The target is a CENP-V/GFA domain-containing protein from Gammaproteobacteria.

Target sequence: MELSCHCGNVKITVAHSPEALTSCNCSTCNRYGSLWGYYTPNQVQLSFITDIAGTSVPATKAYRWGEEYIEFHHCQSCGCLTHYVTTDKVPDAKYGINFRMAPITKMKDIKVRHFDGADSWKYLD

Starting nanobody, numbered sequentially along the chain: QLQLVESGGGLVQAGGSMRLSCAASRNITDVAMGWHRQAPGKQRELVAKIHKTNTDYADSVKGRFTISRDNTKNTVYLQMNSLKVEDTAVYYCAAFFTPDPSYYWGQGTQVTVSS

Co-folded model of the target and the binder:
Amino acid sequence: MELSCHCGNVKITVAHSPEALTSCNCSTCNRYGSLWGYYTPNQVQLSFITDIAGTSVPATKAYRWGEEYIEFHHCQSCGCLTHYVTTDKVPDAKYGINFRMAPITKMKDIKVRHFDGADSWKYLD
Amino acid sequence: QLQLVESGGGLVQAGGSMRLSCAASRNITDVAMGWHRQAPGKQRELVAKIHKTNTDYADSVKGRFTISRDNTKNTVYLQMNSLKVEDTAVYYCAAFFTPDPSYYWGQGTQVTVSS
């Protein structure tokens, strides 16, 4: 399955469609309005289209908050939240892919579950 | 990676006390930690959790169980007082790296409360 930011500069290929997406109500996820699919690094392929020849300009800008267990990535051009990655403070490397970047026609059959990241740290449904 | 090793379980008479320990192989200072339990034929349930200074408990154990941590030893404790037969279960230590929804589990320790 292929996903991209709005401008197309950040492209994401995932090995399989998720059985469910996660809507988390924690402070950052609530403001982002994100829908997470979870993957290991070998299940995700990121590719970038850069307009700057001969420079090492990152295609995404990272944001960390709180304990800094994850960092959120935004396309530097269009600002879309494309994914997060776990930092080295977390034992295992993991990706959260924001399925808001998926074509809307691919979303119709994917269940959304609600995770209480703000308080109980469990799924509510 | 992260290993969580529970200890302190065993056989205890109703009304007795027991203290469980969970040793972590990594620094857990700001990590959300919890104790869960699973009785035979039942689903695993949260018993107690601690994150920074905040603690919370299942209604069935409030006033009887206390979760605490020693960050210098990377260890979380569950003090269980006034034990009931209904507390019989395998007790699991868990770590949660908020907001990633993945839990890390220990192997569990059996607590058996006899009447």

All structures and binding outcomes here are computed predictions, not assay measurements.

## Mutant 1

Binder D30, in CDR1, hydrogen-bonds through its backbone to target Y69. What does D30->E do?

Result: Computed binding holds level, and the starting design remains the running best. E30 adds packing against target E67 and keeps the bond, which probably does not depend on side-chain length.

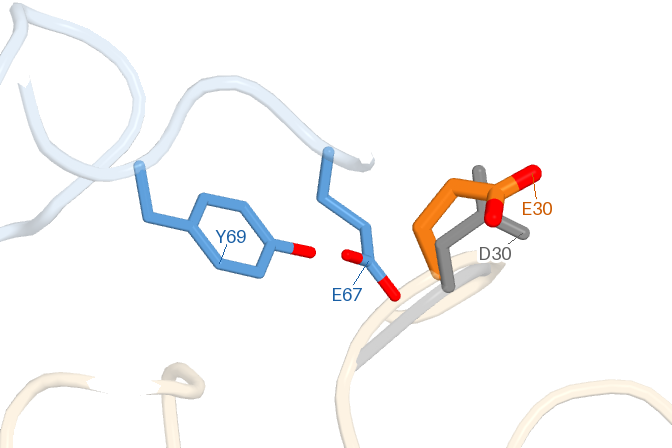
D30->E near target E67 and Y69, with the old side chain gray, the new one orange and target residues blue. Throughout, dashed lines are the polar contacts of just the one model drawn; the description keeps to bonds found in a majority of the models.

## Mutant 2

In CDR3, binder D100 hydrogen-bonds to target Y84 and forms a salt bridge with target K94. What happens with D100->N?

Result: Computed binding is about the same, so D100 stays. The neutral amide keeps the bond to Y84, suggesting that the lost salt bridge contributes little.

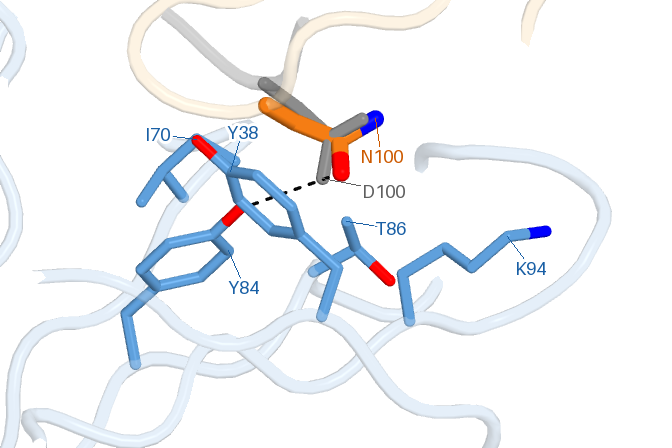
D100->N beside target Y84 and K94.

## Mutant 3

Binder P101, in CDR3, rests against target Y38 and F115. How does P101->L fare?

Result: Computed binding goes down sharply, and the binder cannot be placed reliably. Proline's rigid ring may hold the loop in a shape that leucine cannot.

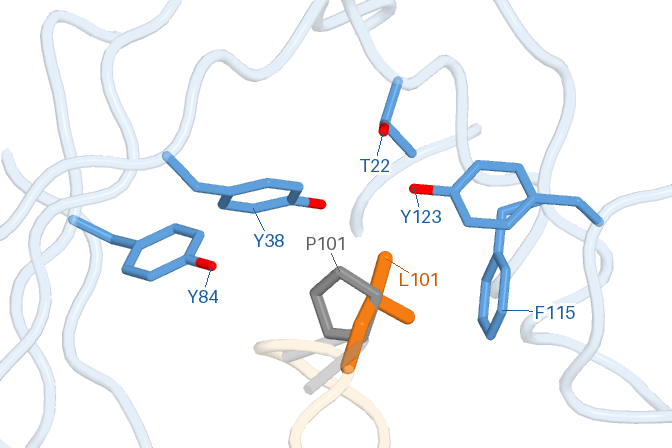
P101->L with target Y38 and F115.

## Mutant 4

Binder T98, in CDR3, only grazes target E67 and Y69. What follows from T98->W?

Result: Computed binding goes down. The tryptophan reaches target C26 and W65 and hydrogen-bonds to the backbone of target G117. These added contacts do not explain the decline, though its bulk may strain the loop.

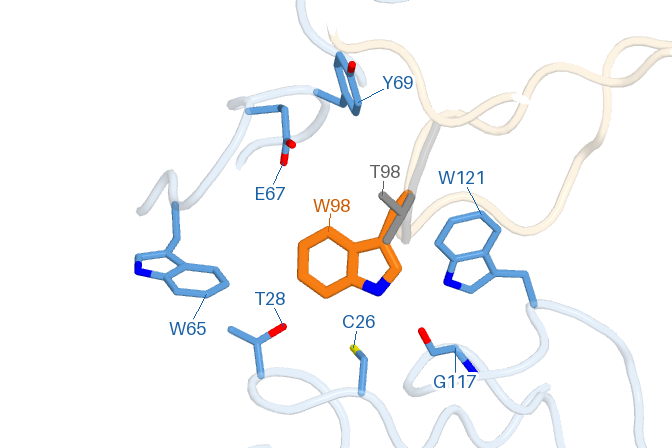
T98->W among target C26, W65 and G117.

## Mutant 5

The backbone of binder V31, in CDR1, hydrogen-bonds to target Y69. What does V31->Y change?

Result: Computed binding goes far down, with no dependable model of the complex to show why.

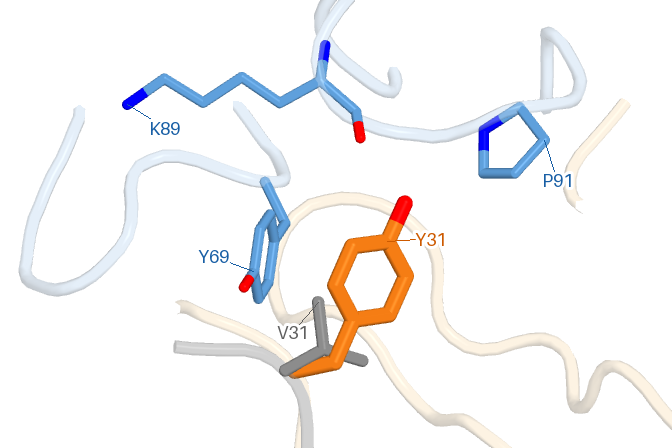
V31->Y overlaid on the earlier pose, near target Y69, K89 and P91.

## Mutant 6

Binder D30 and V31 make backbone hydrogen bonds to target Y69, while CDR2's H51 bonds to target E67 and lies against target W121. What do D30->E, V31->F and H51->F do together?

Result: Computed binding goes up, making this the running best. In a shifted pose, E30 meets target G66 and bonds to the backbone of target E67, F31 lies against target Y69, and F51 against target D119 and W121. Binder L2 gains a backbone bond to target K89. Aromatic packing may help, but no single mutation can be credited.

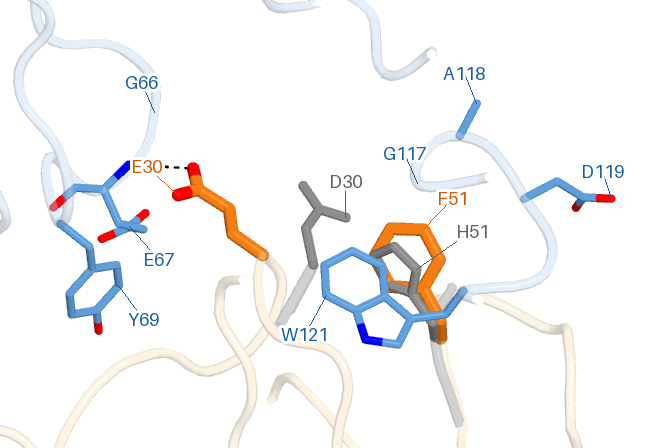
D30->E and H51->F near target E67, D119 and W121, with the old binder overlaid on the new pose.

## Mutant 7

Binder P101 now contacts target Y38. What is the effect of P101->W?

Result: Computed binding goes down steeply, and no pose is trustworthy. As with leucine, the loop probably misses proline's constraint or lacks room for a larger residue.

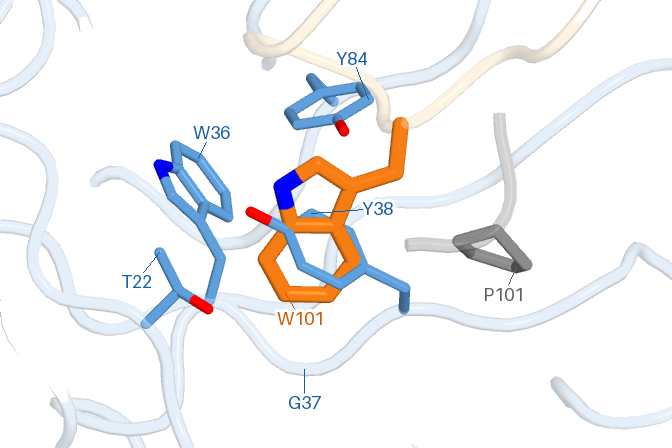
P101->W overlaid on the earlier pose, near target W36, Y38 and Y84.

## Mutant 8

Binder K49, in CDR2, hydrogen-bonds to the backbone of target W121. How does K49->W compare?

Result: There is a large drop in computed binding. Tryptophan lies along target S120, W121 and K122 but loses the bond, which suggests that a slender hydrogen-bond donor suits this exposed backbone better.

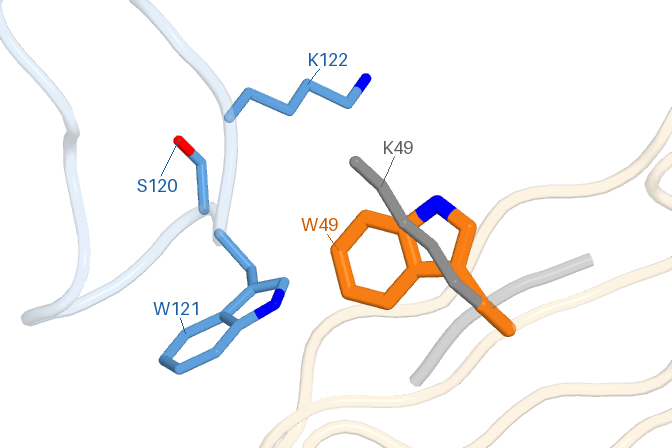
K49->W beside target S120, W121 and K122.

## Mutant 9

Binder F96, in CDR3, leans on target W121. What comes of F96->Q?

Result: Computed binding goes up, and Q96 joins the running best. Glutamine still packs against W121 and adds a hydrogen bond to it, a likely source of the gain. Binder T98 also gains packing against target Y84, and binder S102 a bond to target K94.

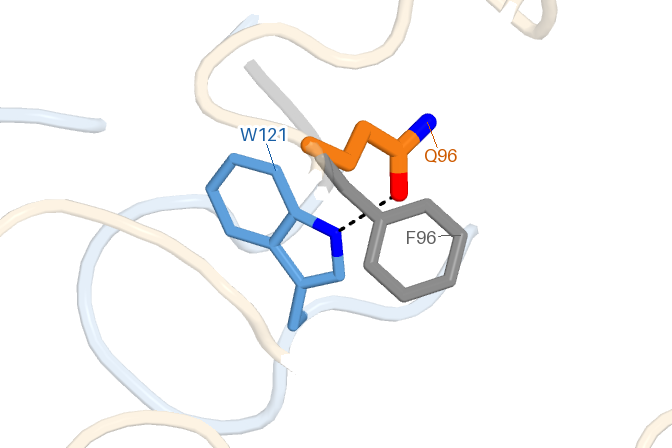
F96->Q next to target W121.

## Mutant 10

Binder P99, in CDR3, nestles against target T22, Y38 and F115. What does P99->L do?

Result: Computed binding goes down heavily. Of those partners leucine retains only F115, and binder T98 loses its bond to target Y84, so the loop probably sits less well.

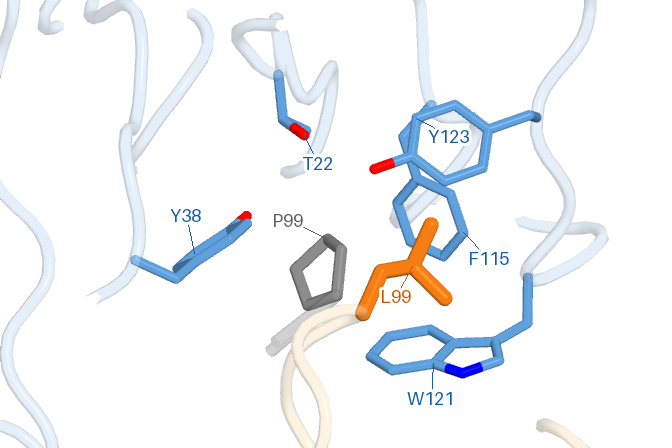
P99->L among target T22, Y38 and F115.

## Mutant 11

In CDR2, binder K52 hydrogen-bonds to the backbone of target A118. What happens with K52->V?

Result: Computed binding goes down. Valine makes no lasting target contact, presumably because its short side chain can neither reach nor donate a hydrogen bond.

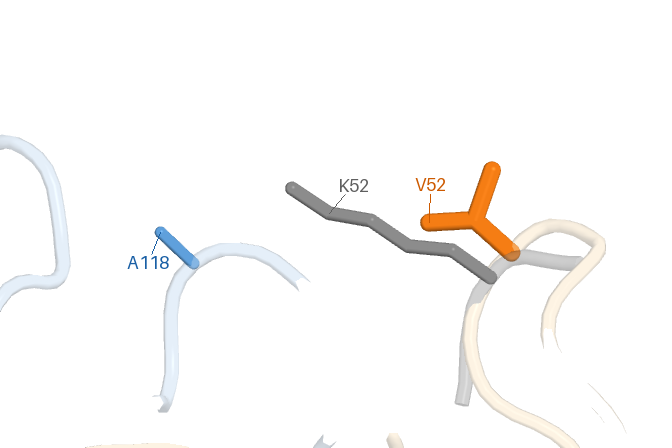
K52->V near target A118.

## Mutant 12

Binder R26, in CDR1, contacts target Y69 and K89, binder Q96 bonds to target W121, and binder P99 meets target T22, Y38 and F115. How do R26->M, Q96->V and P99->T fare together?

Result: Computed binding goes far down, leaving the binder's placement uncertain. Losing two hydrogen-bonding side chains and a proline could all contribute.

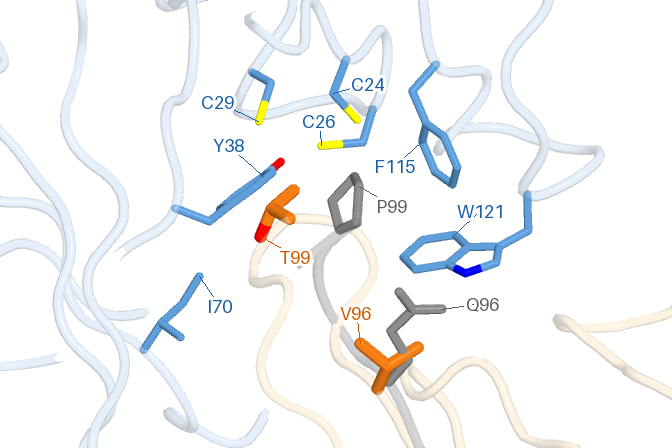
P99->T and Q96->V overlaid on the earlier pose, near target Y38, F115 and W121.

## Mutant 13

Binder I28, in CDR1, has no consistent contact with the target. What does I28->L change?

Result: Computed binding barely moves, and I28 stays. Leucine also lacks a steady partner, which probably makes the swap unimportant.

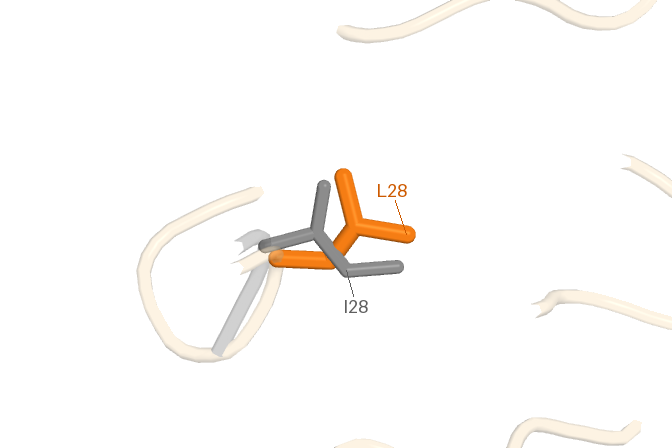
I28->L, with no target residue close enough to draw.

## Mutant 14

In CDR3, P99 sits against target T22, Y38 and F115, P101 brushes target Y38, and Y104 covers target V90, P91 and K94. What follows from P99->L, P101->V and Y104->E?

Result: Computed binding goes down sharply. L99 meets target Y38, F115 and Y123, V101 meets target V90, and E104 keeps only target P91. Binder L2 loses its bond to target K89. P99->L is very costly alone and may suffice to explain this.

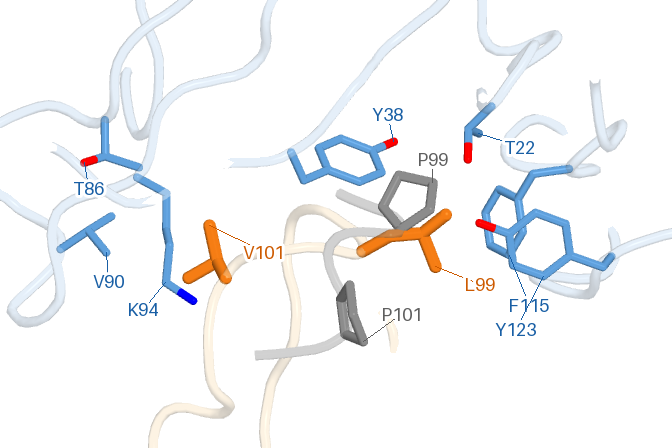
P99->L and P101->V with target Y38, V90, F115 and Y123.

## Mutant 15

Binder F31 touches target Y69, binder F51 touches target G117, D119 and W121, and binder Y104 touches target V90, P91 and K94. What do F31->S, F51->L and Y104->P do?

Result: Together they send computed binding far down. The pose shifts: S31 makes a backbone bond to target Y69, L51 only skims target E67, and P104 has no stable partner. Removing three aromatic rings likely costs too much packing.

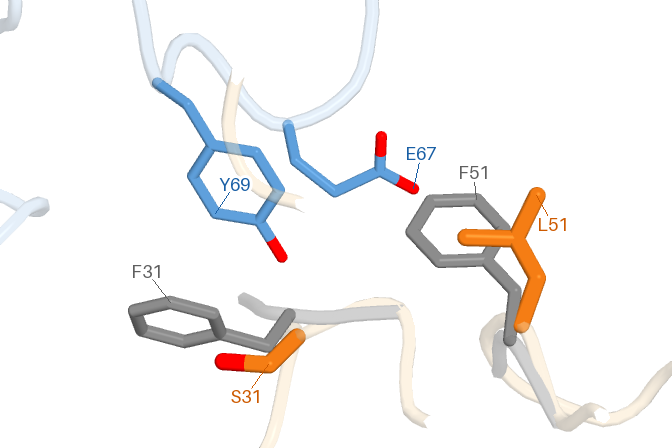
F51->L and F31->S near target E67 and Y69, with the old binder overlaid on the new pose.

## Mutant 16

Binder P99 packs against target T22, Y38 and F115. How does P99->D compare?

Result: Computed binding goes down, although aspartate keeps those partners and adds a hydrogen bond to Y38. Placing a charge beside aromatic rings, or losing proline's rigidity, may outweigh that bond.

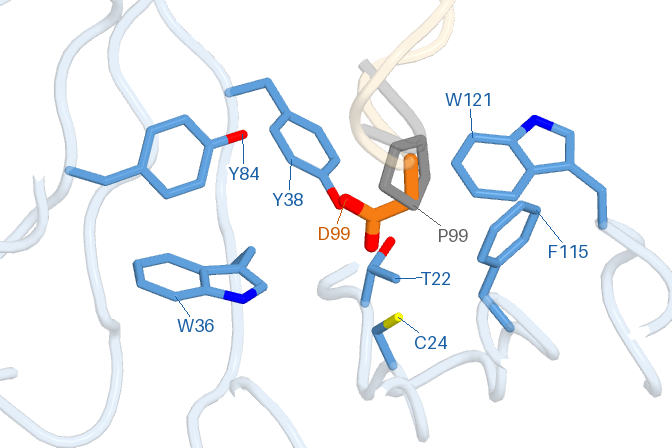
P99->D among target T22, Y38 and F115.

## Mutant 17

CDR1's N27 contacts target E67 and Y69, CDR2's N54 hydrogen-bonds to target D119, and binder Y104 covers target V90, P91 and K94. What comes of N27->E, N54->K and Y104->M?

Result: The combination brings computed binding down. E27 sits near the like charge of target E67, K54 trades its hydrogen bonds for a salt bridge with D119, and M104 loses target K94. Any of these could be responsible.

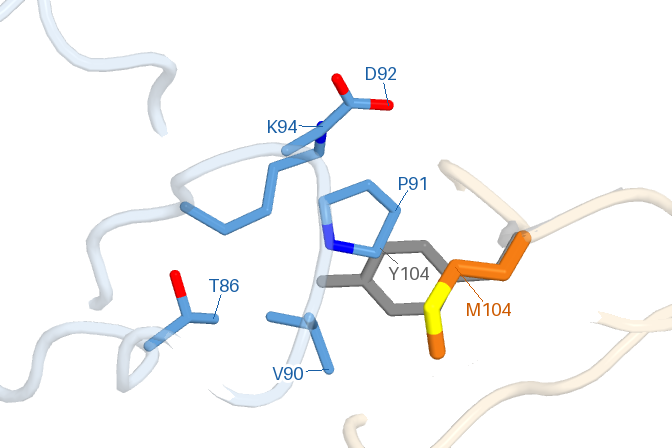
Y104->M beside target V90, P91 and K94.

## Mutant 18

With binder P99 seated on target T22, Y38 and F115, what does P99->Y do?

Result: Computed binding goes down by a wide margin. Tyrosine bonds through its backbone to Y38 but packs against target C26, C29, I70 and Y84, and binder T98 loses its bond to Y84. The ring seems too large for proline's place.

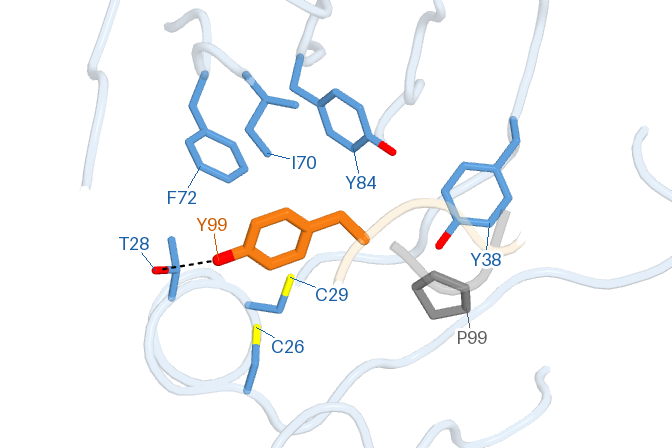
P99->Y near target C26, C29, I70 and Y84, with the old binder overlaid on the new pose.

## Mutant 19

Binder F31 lies against target Y69. What happens with F31->E?

Result: Computed binding is essentially unchanged, so F31 stays. Glutamate also packs against Y69, suggesting that this position does not need an aromatic ring.

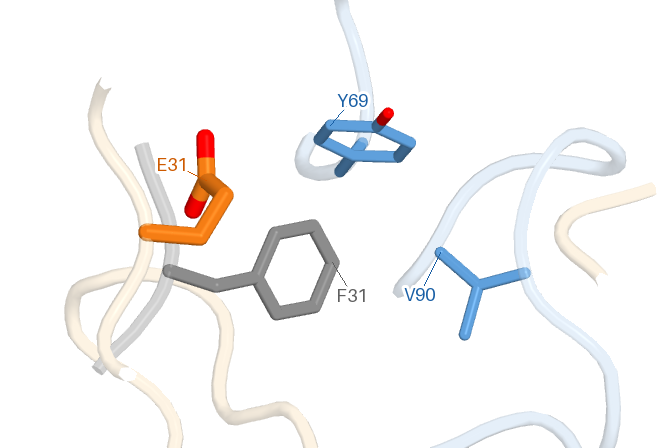
F31->E near target Y69 and V90.

## What the predictions favor

The best design overall is mutant 9, carrying D30->E, V31->F, H51->F and F96->Q. Its computed binding is far above that of the start, and its interface is confidently modelled.

Final sequence: QLQLVESGGGLVQAGGSMRLSCAASRNITEFAMGWHRQAPGKQRELVAKIFKTNTDYADSVKGRFTISRDNTKNTVYLQMNSLKVEDTAVYYCAAQFTPDPSYYWGQGTQVTVSS

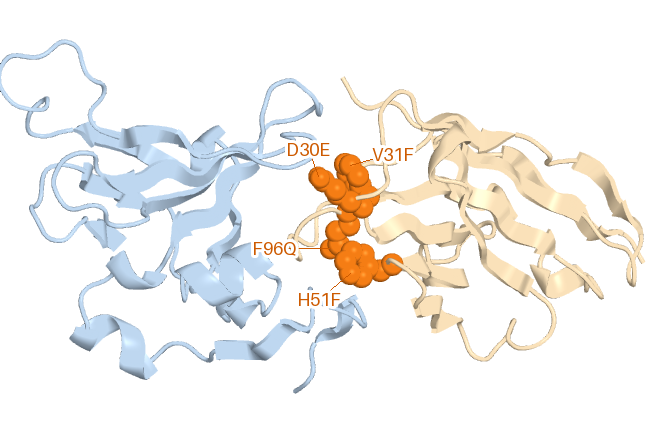
The final complex, with the target pale blue, the binder pale orange and mutated side chains as orange spheres.

Along target G117 to K122, the predictions favor hydrogen bonds combined with packing. Binder Q96 offers both to target W121 and is preferred over phenylalanine. Binder K49 and K52 supply long donors that reach the target backbone. Binder F51 and N54 add packing and hydrogen bonds, though neither is tested alone.

Near target Y38 and F115, the predictions favor proline at binder positions 99 and 101, probably for its compactness and rigidity. Beside target Y84, they prefer small, polar binder T98 to tryptophan, while binder position 100 appears not to need its charge.

Binder Y104 covers target V90, P91 and K94 and seems worth keeping, although it is only replaced in combinations. Facing target E67 and Y69, CDR1 is more tolerant: position 30 accepts aspartate or glutamate, and position 31 phenylalanine or glutamate, though tyrosine there fares very poorly in the starting design.

The predictions argue against replacing either CDR3 proline, putting tryptophan at binder position 98, or trading the two CDR2 lysines for hydrophobic side chains.